# Molecular recognition between a minibinder and a YugN-like protein

The target, a YugN-like family protein from Bacillaceae (possibly one domain of it): MVFKDSGLAGTQKTFAELEKVMKKLGFTRWTWDYDHATYDMRFDDLDNKQTYYLRVRANCIQGRLESPRAVLKLEDPIMGRHILHHGMDYDAEIPQKFVQTAEQVIGTLKEQLEVA

The starting design, a helical minibinder of 74 residues: SVREYLREYLGNEEDYKEVLKIFRENIEKGYAEVVKKVKKYLLKNAGMTKAQVDSDEFEDLLRELYEEIEEELQ

Structure prediction before any mutation:
């Protein structure tokens, strides 16, 4: 699932600014290298024993990670079901309660990045 | 097991051994450092593309291997 109308795609922030906001909102920097970082928020469906992630990818367009002044450009958020040993299923149906929460988190993220 | 899946995924015994060596040498520095070094090795030496090393399947595989190794150290 892609949140195409998020307003986040193309947002540019320094690594220092992005890390501060993401950590404050409860995202974990899942992986990174010199060229990108992936930020994840975990959603557990305990009744069905399924795990979903809201994922925000950030691509370095100036400098390189982990420089605080490296400039990162965001992609639209995505959400998928975690598949053990196989990554993420972005075509899996996401429970509506998690979609609604993800939309609230995305709105807050957008606001926090505008004042960062 | 996660190790068996990694071996099949890489399709090369020497690359598999080197990835495990990188984990052993860097595990105490944290997950992000291990992944950084694993991707650097595979891009330079294993014919993998950036899209392959950055794929969700491969990143999840490395995350799961990291968690398994950390659990073994407890």
């Amino acid at each position: 699932m892609v949140f195409k109308d998020s307003g986040l795609a193309g947002t540019q922030k320094t690594f220092a600014e992005l890390e501060k906001v993401m950590k404050k909102l409860g995202f974990t920097r899942w992986t990174w290298d010199y060229d990108h970082a992936t930020y994840d928020m975990r959603f557990d469906d305990l009744d069905n024993k399924q795990t979903y992630y809201l994922r925000v990818r950030a691509n370095c367009i100036q400098g390189r990670l982990e420089s605080p002044r490296a400039v990162l450009k965001l992609e639209d958020p995505i959400m998928g079901r975690h598949i053990l040993h196989h990554g993420m299923d972005y075509d899996a149906e996401i429970p509506q309660k998690f979609v609604q929460t993800a939309e609230q988190v995305i709105g807050t993220l957008k606001e926090q990045l505008e004042v960062a | 097991s996660v190790r068996e899946y990694l071996r099949e995924y890489l399709g090369n015994e020497e690359d598999y051994k080197e990835v495990l060596k990188i984990f052993r040498e860097n595990i105490e520095k944290g997950y992000a450092e291990v992944v950084k070094k694993v991707k650097k090795y595979l891009l330079k030496n294993a014919g993998m593309t950036k899209a392959q090393v950055d794929s969700d399947e491969f990143e999840d595989l490395l995350r799961e291997l990291y968690e398994e190794i950390e659990e073994e150290l407890q």

The site spans strands and loops of the target. One stretch, from W30 to H36, combines the aromatic rings of W30, W32 and Y34 with the acids D33 and D35. R55 and R57 supply positive charge, while H82, H85 and H86 offer both ring surfaces and hydrogen-bonding groups. The starting binder meets the site mainly through helix 5, with further contacts from helices 1, 3 and 4.

All structures and binding outcomes here are computed rather than measured. Each step makes substitutions in the baseline, the best binder design so far.

## 1. K36H, E57Y and R63K

Binder K36, in helix 3, lies against target Y34. In helix 5, E57 touches target H86 and R63 touches target W30. Together, the substitutions are predicted to boost binding greatly, and they enter the baseline.

Binder H36 keeps the contact with target Y34. Y57 packs against target H85 and H86 and hydrogen-bonds to the H85 backbone, while K63 meets target W30 and T31 and bonds to the W30 backbone. The added packing and backbone bonds plausibly explain the gain, though no substitution is tested alone.

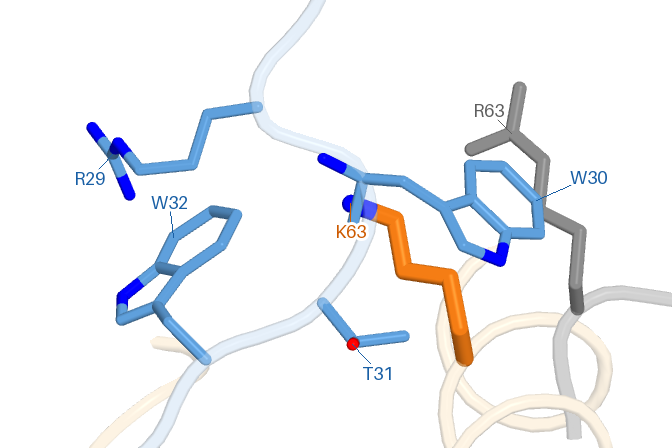
R63K beside target R29, W30, T31 and W32, with the old side chain gray, the new one orange and target residues blue. The close-ups each come from a single predicted structure, whose polar contacts are dashed; the description keeps to bonds found in a majority of the models.

## 2. Y31V and E59Q

Binder Y31, in helix 3, rests on target T31 and W32. E59, in helix 5, touches target T31 and hydrogen-bonds to target H36, close to D33. The modelled interface deteriorates sharply, and the baseline stands.

No reliable bound arrangement emerges. Losing the ring's broad surface, the acid's charge or both could be responsible.

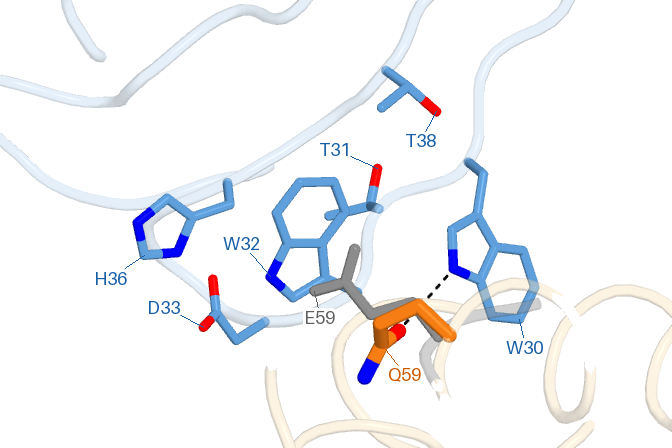
E59Q among target T31, D33, H36 and their neighbours.

## 3. V2I and Y31L

V2, in binder helix 1, only grazes target H85, while Y31 covers target T31 and W32. This pair is expected to hurt and is dropped.

I2 remains marginal, and L31 packs against target W30 and W32. Contacts form elsewhere, but binder Y57 loses its bond to the target backbone and E59 leaves target T31. Leucine may seat the binder differently than a flat ring does.

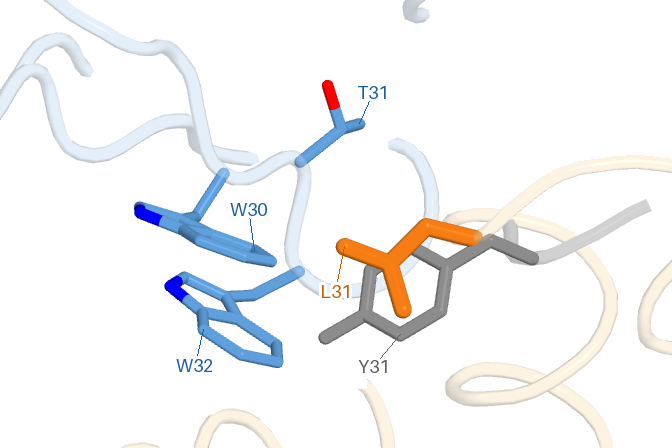
Y31L with target W30, T31 and W32.

## 4. E59D and E67H

Both positions lie in binder helix 5, where E59 contacts target T31 and H36, and E67 leans on target W30. The modelled interface improves, and both substitutions are carried forward.

D59 and H67 keep the same partners. Binder Y31 gains a hydrogen bond to the backbone of target W32, and the D54 backbone bonds to target R57, although binder Y57 loses its bond to target H85. The shorter acid may let the chains settle closer, or histidine may suit the tryptophan ring better than glutamate does.

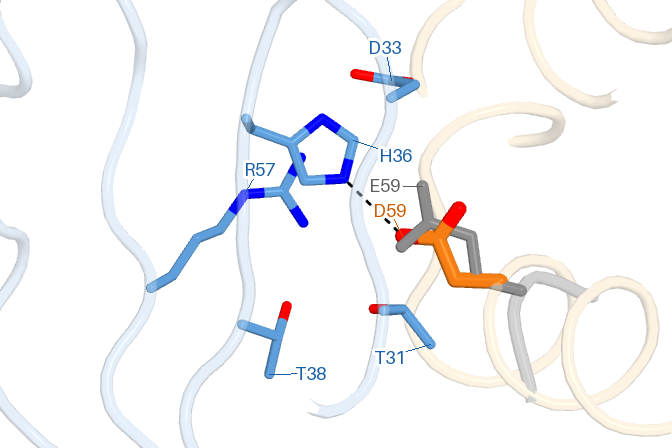
E59D with target T31, D33, H36, T38 and R57.

## 5. E64Y and E71K

Further along binder helix 5, E64 just brushes target H85, and E71 has no lasting partner on the target. The step is predicted to improve binding and becomes the baseline.

Y64 packs against target W30 and H85 and hydrogen-bonds to H82, while binder D60 gains contact with target G87. K71 remains unengaged. The tyrosine's ring and hydroxyl offer the likelier explanation, though the change in overall charge may contribute.

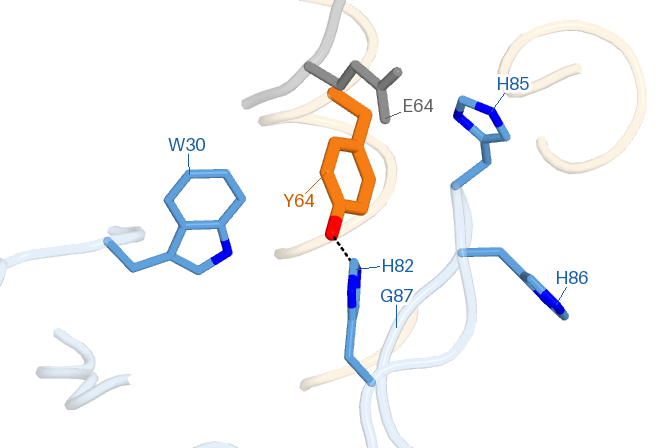
E64Y with target W30, H82, H85, H86 and G87.

## 6. Y31W, E33R and D60T

In binder helix 3, Y31 meets target T31 and W32, and E33 hydrogen-bonds to target Y34. D60, in helix 5, forms a salt bridge with target R55, bonds to W30 and touches G87. These changes are predicted to impair binding severely, and none is kept.

The variant cannot be placed with confidence. A bulkier ring, a reversed charge and a lost salt bridge are all plausible causes.

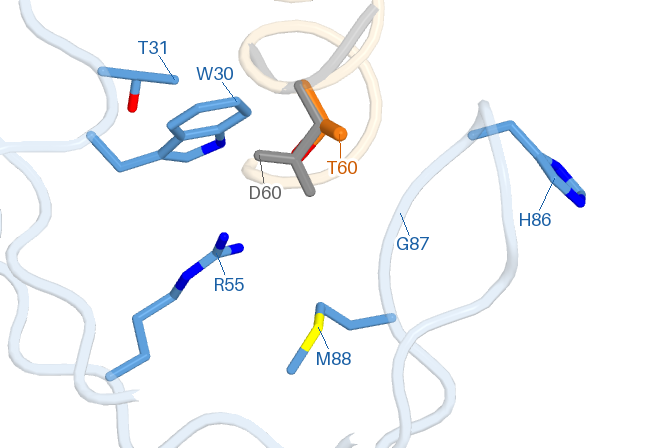
D60T, laid onto the baseline pose, near target W30, R55 and G87.

## 7. D59N and D60N

Binder D59 hydrogen-bonds to target H36, and D60 pairs with target R55. Turning both acids into amides is expected to hurt badly, so the aspartates stay.

No dependable complex is predicted. Asparagine nearly matches aspartate in size, which suggests that charge or hydrogen-bond acceptance matters at one or both positions.

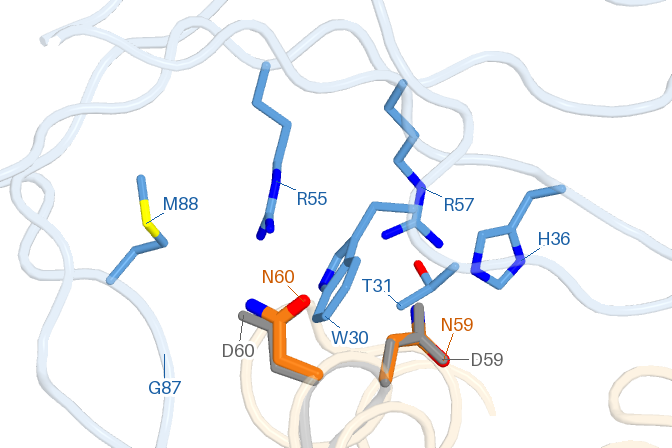
D59N and D60N, overlaid on the baseline pose, with target W30, T31, H36, R55 and R57.

## 8. D54S, D59E and L61F

D54, in binder helix 4, touches target H36 and bonds through its backbone to target R57. In helix 5, D59 contacts target T31 and H36, and L61 skims target H85. The modelled interface deteriorates greatly, and the set is discarded.

The binder's position becomes uncertain. Earlier baselines accommodate E59, so that reversion alone seems unlikely to explain a loss this large.

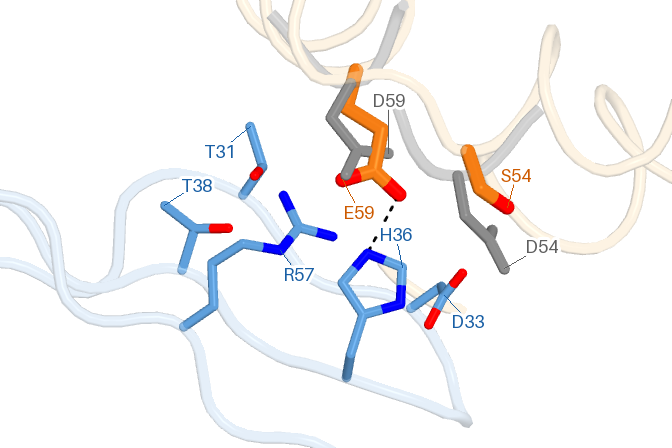
D59E and D54S with target T31, D33, H36 and R57.

## 9. H36E and H67Y

Binder H36 sits against target Y34, and H67 against target W30. Replacing both is predicted to diminish binding steeply, and the baseline is unchanged.

There is no trustworthy pose to inspect. Glutamate might be repelled by target D33 and D35, which flank Y34, or tyrosine might fit poorly beside W30.

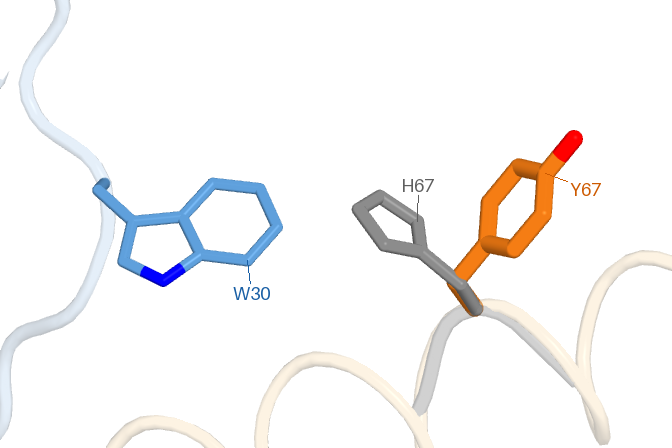
H67Y, laid onto the baseline pose, beside target W30.

## 10. A32V and K63Q

A32, in binder helix 3, touches target Y34. K63 lies along target W30 and T31 and bonds to the W30 backbone. The pair is predicted to impair binding and is set aside.

Q63 preserves the lysine's contacts. V32 spreads across target W32, D33 and Y34, while binder V35 loses touch with target D33. The contacts alone do not explain the decline; crowding or the lost positive charge might.

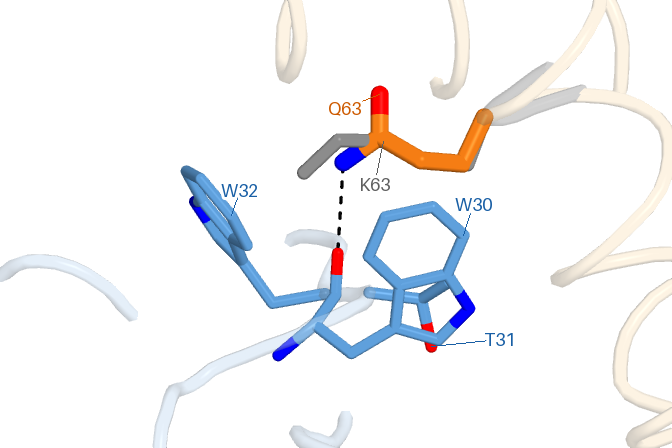
K63Q with target W30, T31 and W32.

## 11. D56E and L61A

In binder helix 5, D56 forms salt bridges with target R55 and R57 and a hydrogen bond with Y90. L61 scarcely reaches target H85. The combination is expected to hurt greatly and is not retained.

No convincing binding mode appears. The longer acid may misalign with the arginines, or removing leucine may weaken the binder's own packing.

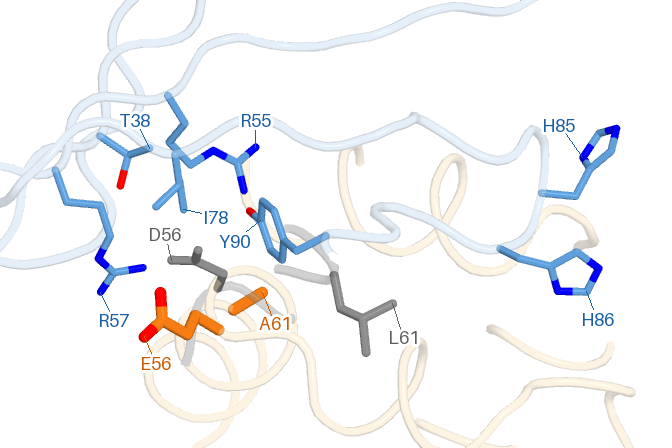
D56E and L61A with target R55, R57, H85 and Y90.

## 12. Y5W, E33D and K63L

Y5, in binder helix 1, packs against target H85 and H86. Binder E33 bonds to target Y34, and K63 to the backbone of target W30. Here the modelled interface deteriorates markedly, leaving the baseline in place.

D33 keeps the glutamate's bond, but W5 contacts only target H85, and L63 packs without a hydrogen bond. Binder Y64 also loses target H82 and H85, and D60 loses target G87. A looser hold on the histidine-rich region probably contributes.

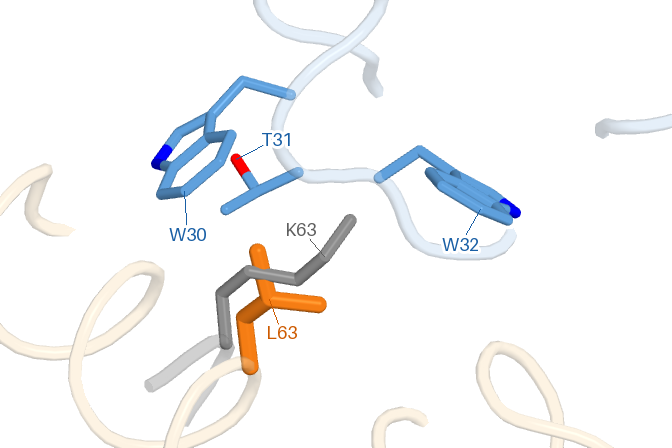
K63L with target W30, T31 and W32.

## 13. A32Q and D54L

Binder A32 abuts target Y34, while D54 contacts target H36 and R57 and sits near the like charge of target D33. The step is predicted to diminish binding drastically and is dropped.

The binder finds no well-defined placement. Any relief of charge repulsion is apparently outweighed, perhaps by bulk at position 32 or a nonpolar group in the polar surroundings of position 54.

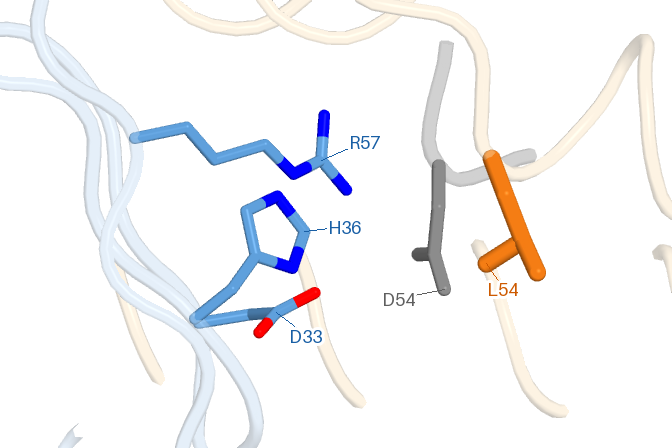
D54L, overlaid on the baseline pose, with target D33, H36 and R57.

## 14. D60H and Y64L

Binder D60 engages target W30, R55 and G87, and Y64 engages target W30, H82 and H85. Exchanging them is expected to hurt severely, so both remain.

The predicted complex is too uncertain to read. Histidine cannot reproduce the salt bridge, nor leucine the hydroxyl's hydrogen bond, and either loss could matter.

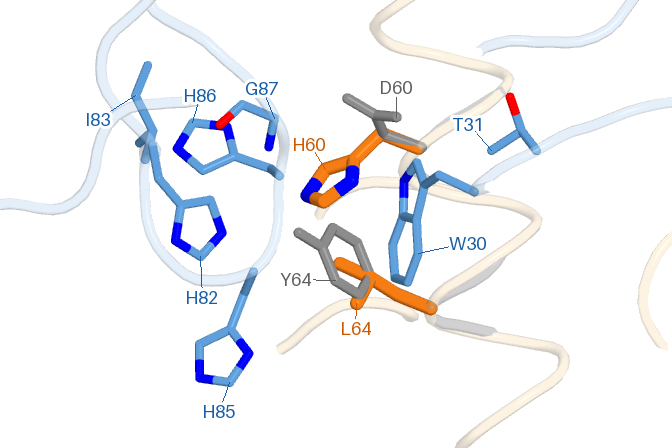
D60H and Y64L, laid onto the baseline pose, with target W30, H82, H85 and G87.

## 15. K63R and H67F

Binder K63 and H67 both touch target W30, with K63 also reaching T31. Predicted binding is essentially unchanged, and the baseline is retained.

R63 keeps the lysine's packing and its bond to the target backbone, and F67 rests on target W30. Either long, basic side chain appears workable at position 63 in this setting.

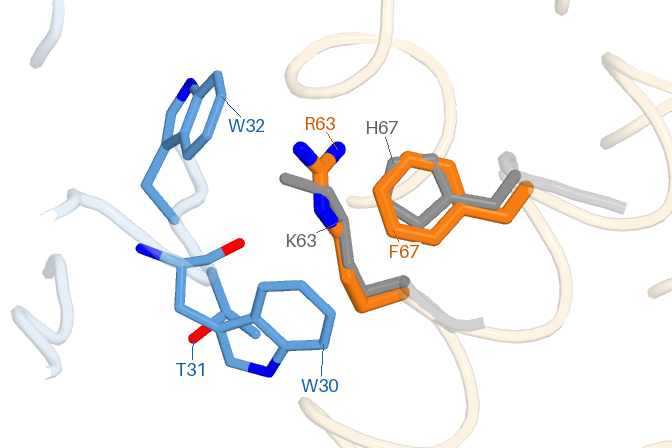
K63R and H67F with target W30, T31 and W32.

## 16. Y9F and H67L

Y9, in binder helix 1, makes no persistent target contact, while H67 lies on target W30. The substitutions are predicted to boost binding, and both join the baseline.

F9 stays off the interface, and L67 takes over the same tryptophan contact. Leucine may offer a better hydrophobic fit, or F9 may benefit the binder's fold; the contacts cannot distinguish these.

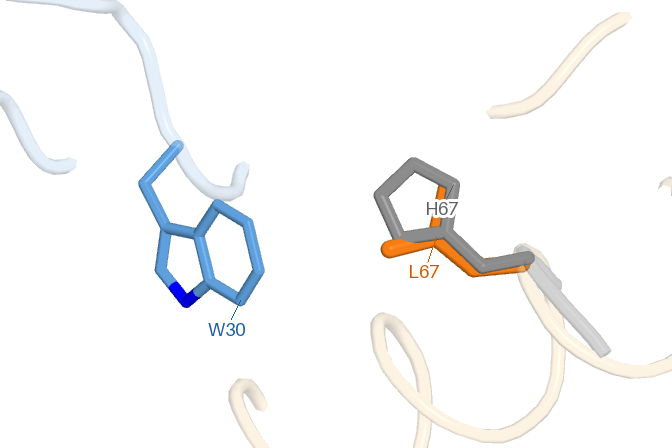
H67L beside target W30.

## 17. Y31K and Y64D

Binder Y31 covers target T31 and W32, while Y64 touches target W30 and bonds to H82. With charged residues in their places, the modelled interface deteriorates profoundly, and the tyrosines are kept.

No credible pose results. Both substitutions remove a ring from beside a target tryptophan, where a charge is probably costly to bury.

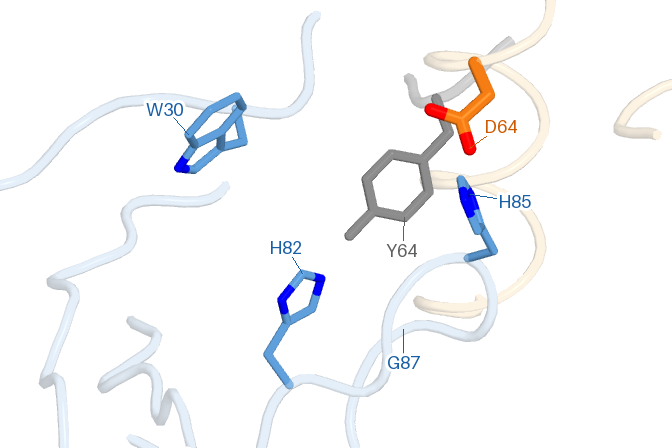
Y64D with target W30, H82, H85 and G87.

## 18. D54Q and D56Y

Binder D54 contacts target H36 and R57, and D56 bridges target R55 and R57 while bonding to Y90. The modelled interface is about as good as before, and the baseline stays.

Q54 hydrogen-bonds to target H36 and keeps the backbone bond. Y56 trades the acid's polar contacts for packing against target T38, R57 and I78. Binder D59 gains a salt bridge with target R57, while binder K50 loses one with target D35. Gains and losses seem to cancel.

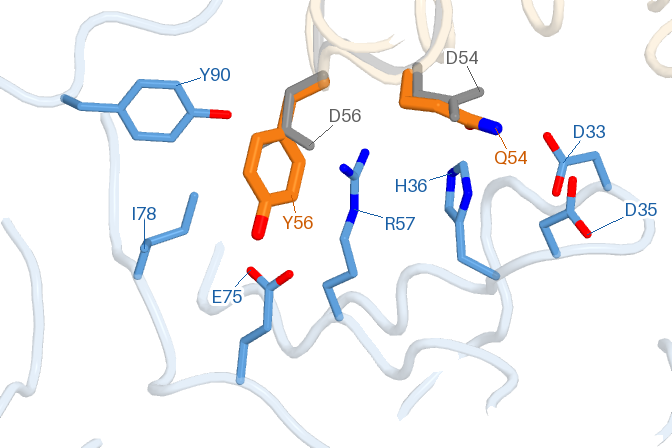
D56Y and D54Q with target D33, H36, R57, I78 and Y90.

## What the target wants from a binder

The best design is the baseline from step 16, which is predicted to bind far better than the starting design. Relative to that start, it carries Y9F, K36H, E57Y, E59D, R63K, E64Y, E67L and E71K.

Its sequence: SVREYLREFLGNEEDYKEVLKIFRENIEKGYAEVVHKVKKYLLKNAGMTKAQVDSDYFDDLLKYLYLEIEKELQ

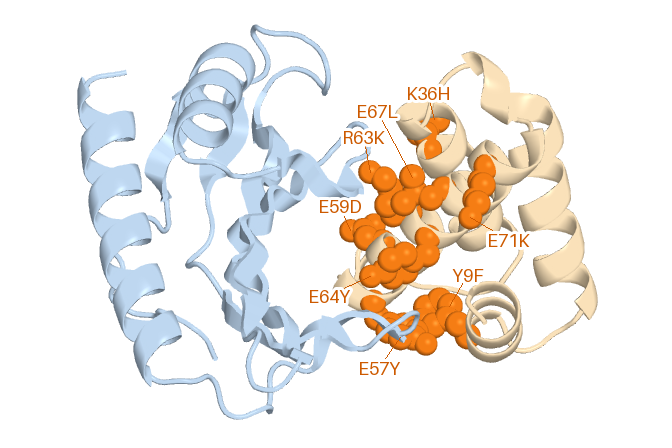
The final complex, with the target pale blue, the binder pale orange and side chains that differ from the start as orange spheres.

Because the substitutions come in groups, preferences at single positions remain inferences. The predictions favor a helix 5 with short acids at 56, 59 and 60, facing target R55, R57 and H36. The same helix does well with tyrosines at 57 and 64 for the target's histidine-rich region, and with a long, basic hydrogen-bond donor at 63 and leucine at 67 against target W30. In helix 3, the favored arrangement is tyrosine at 31 against target T31 and W32, with a small residue at 32 and histidine at 36 beside target Y34.

The predictions disfavor combinations that neutralize binder position 59 or 60, replace the tyrosine at 31 or 64, enlarge 32 or remove the positive charge at 63. Changes to L61 also accompany large predicted losses, despite its slight contact with the target. The salt bridges at 56 appear replaceable, however: tyrosine there, paired with glutamine at 54, is expected to do about as well.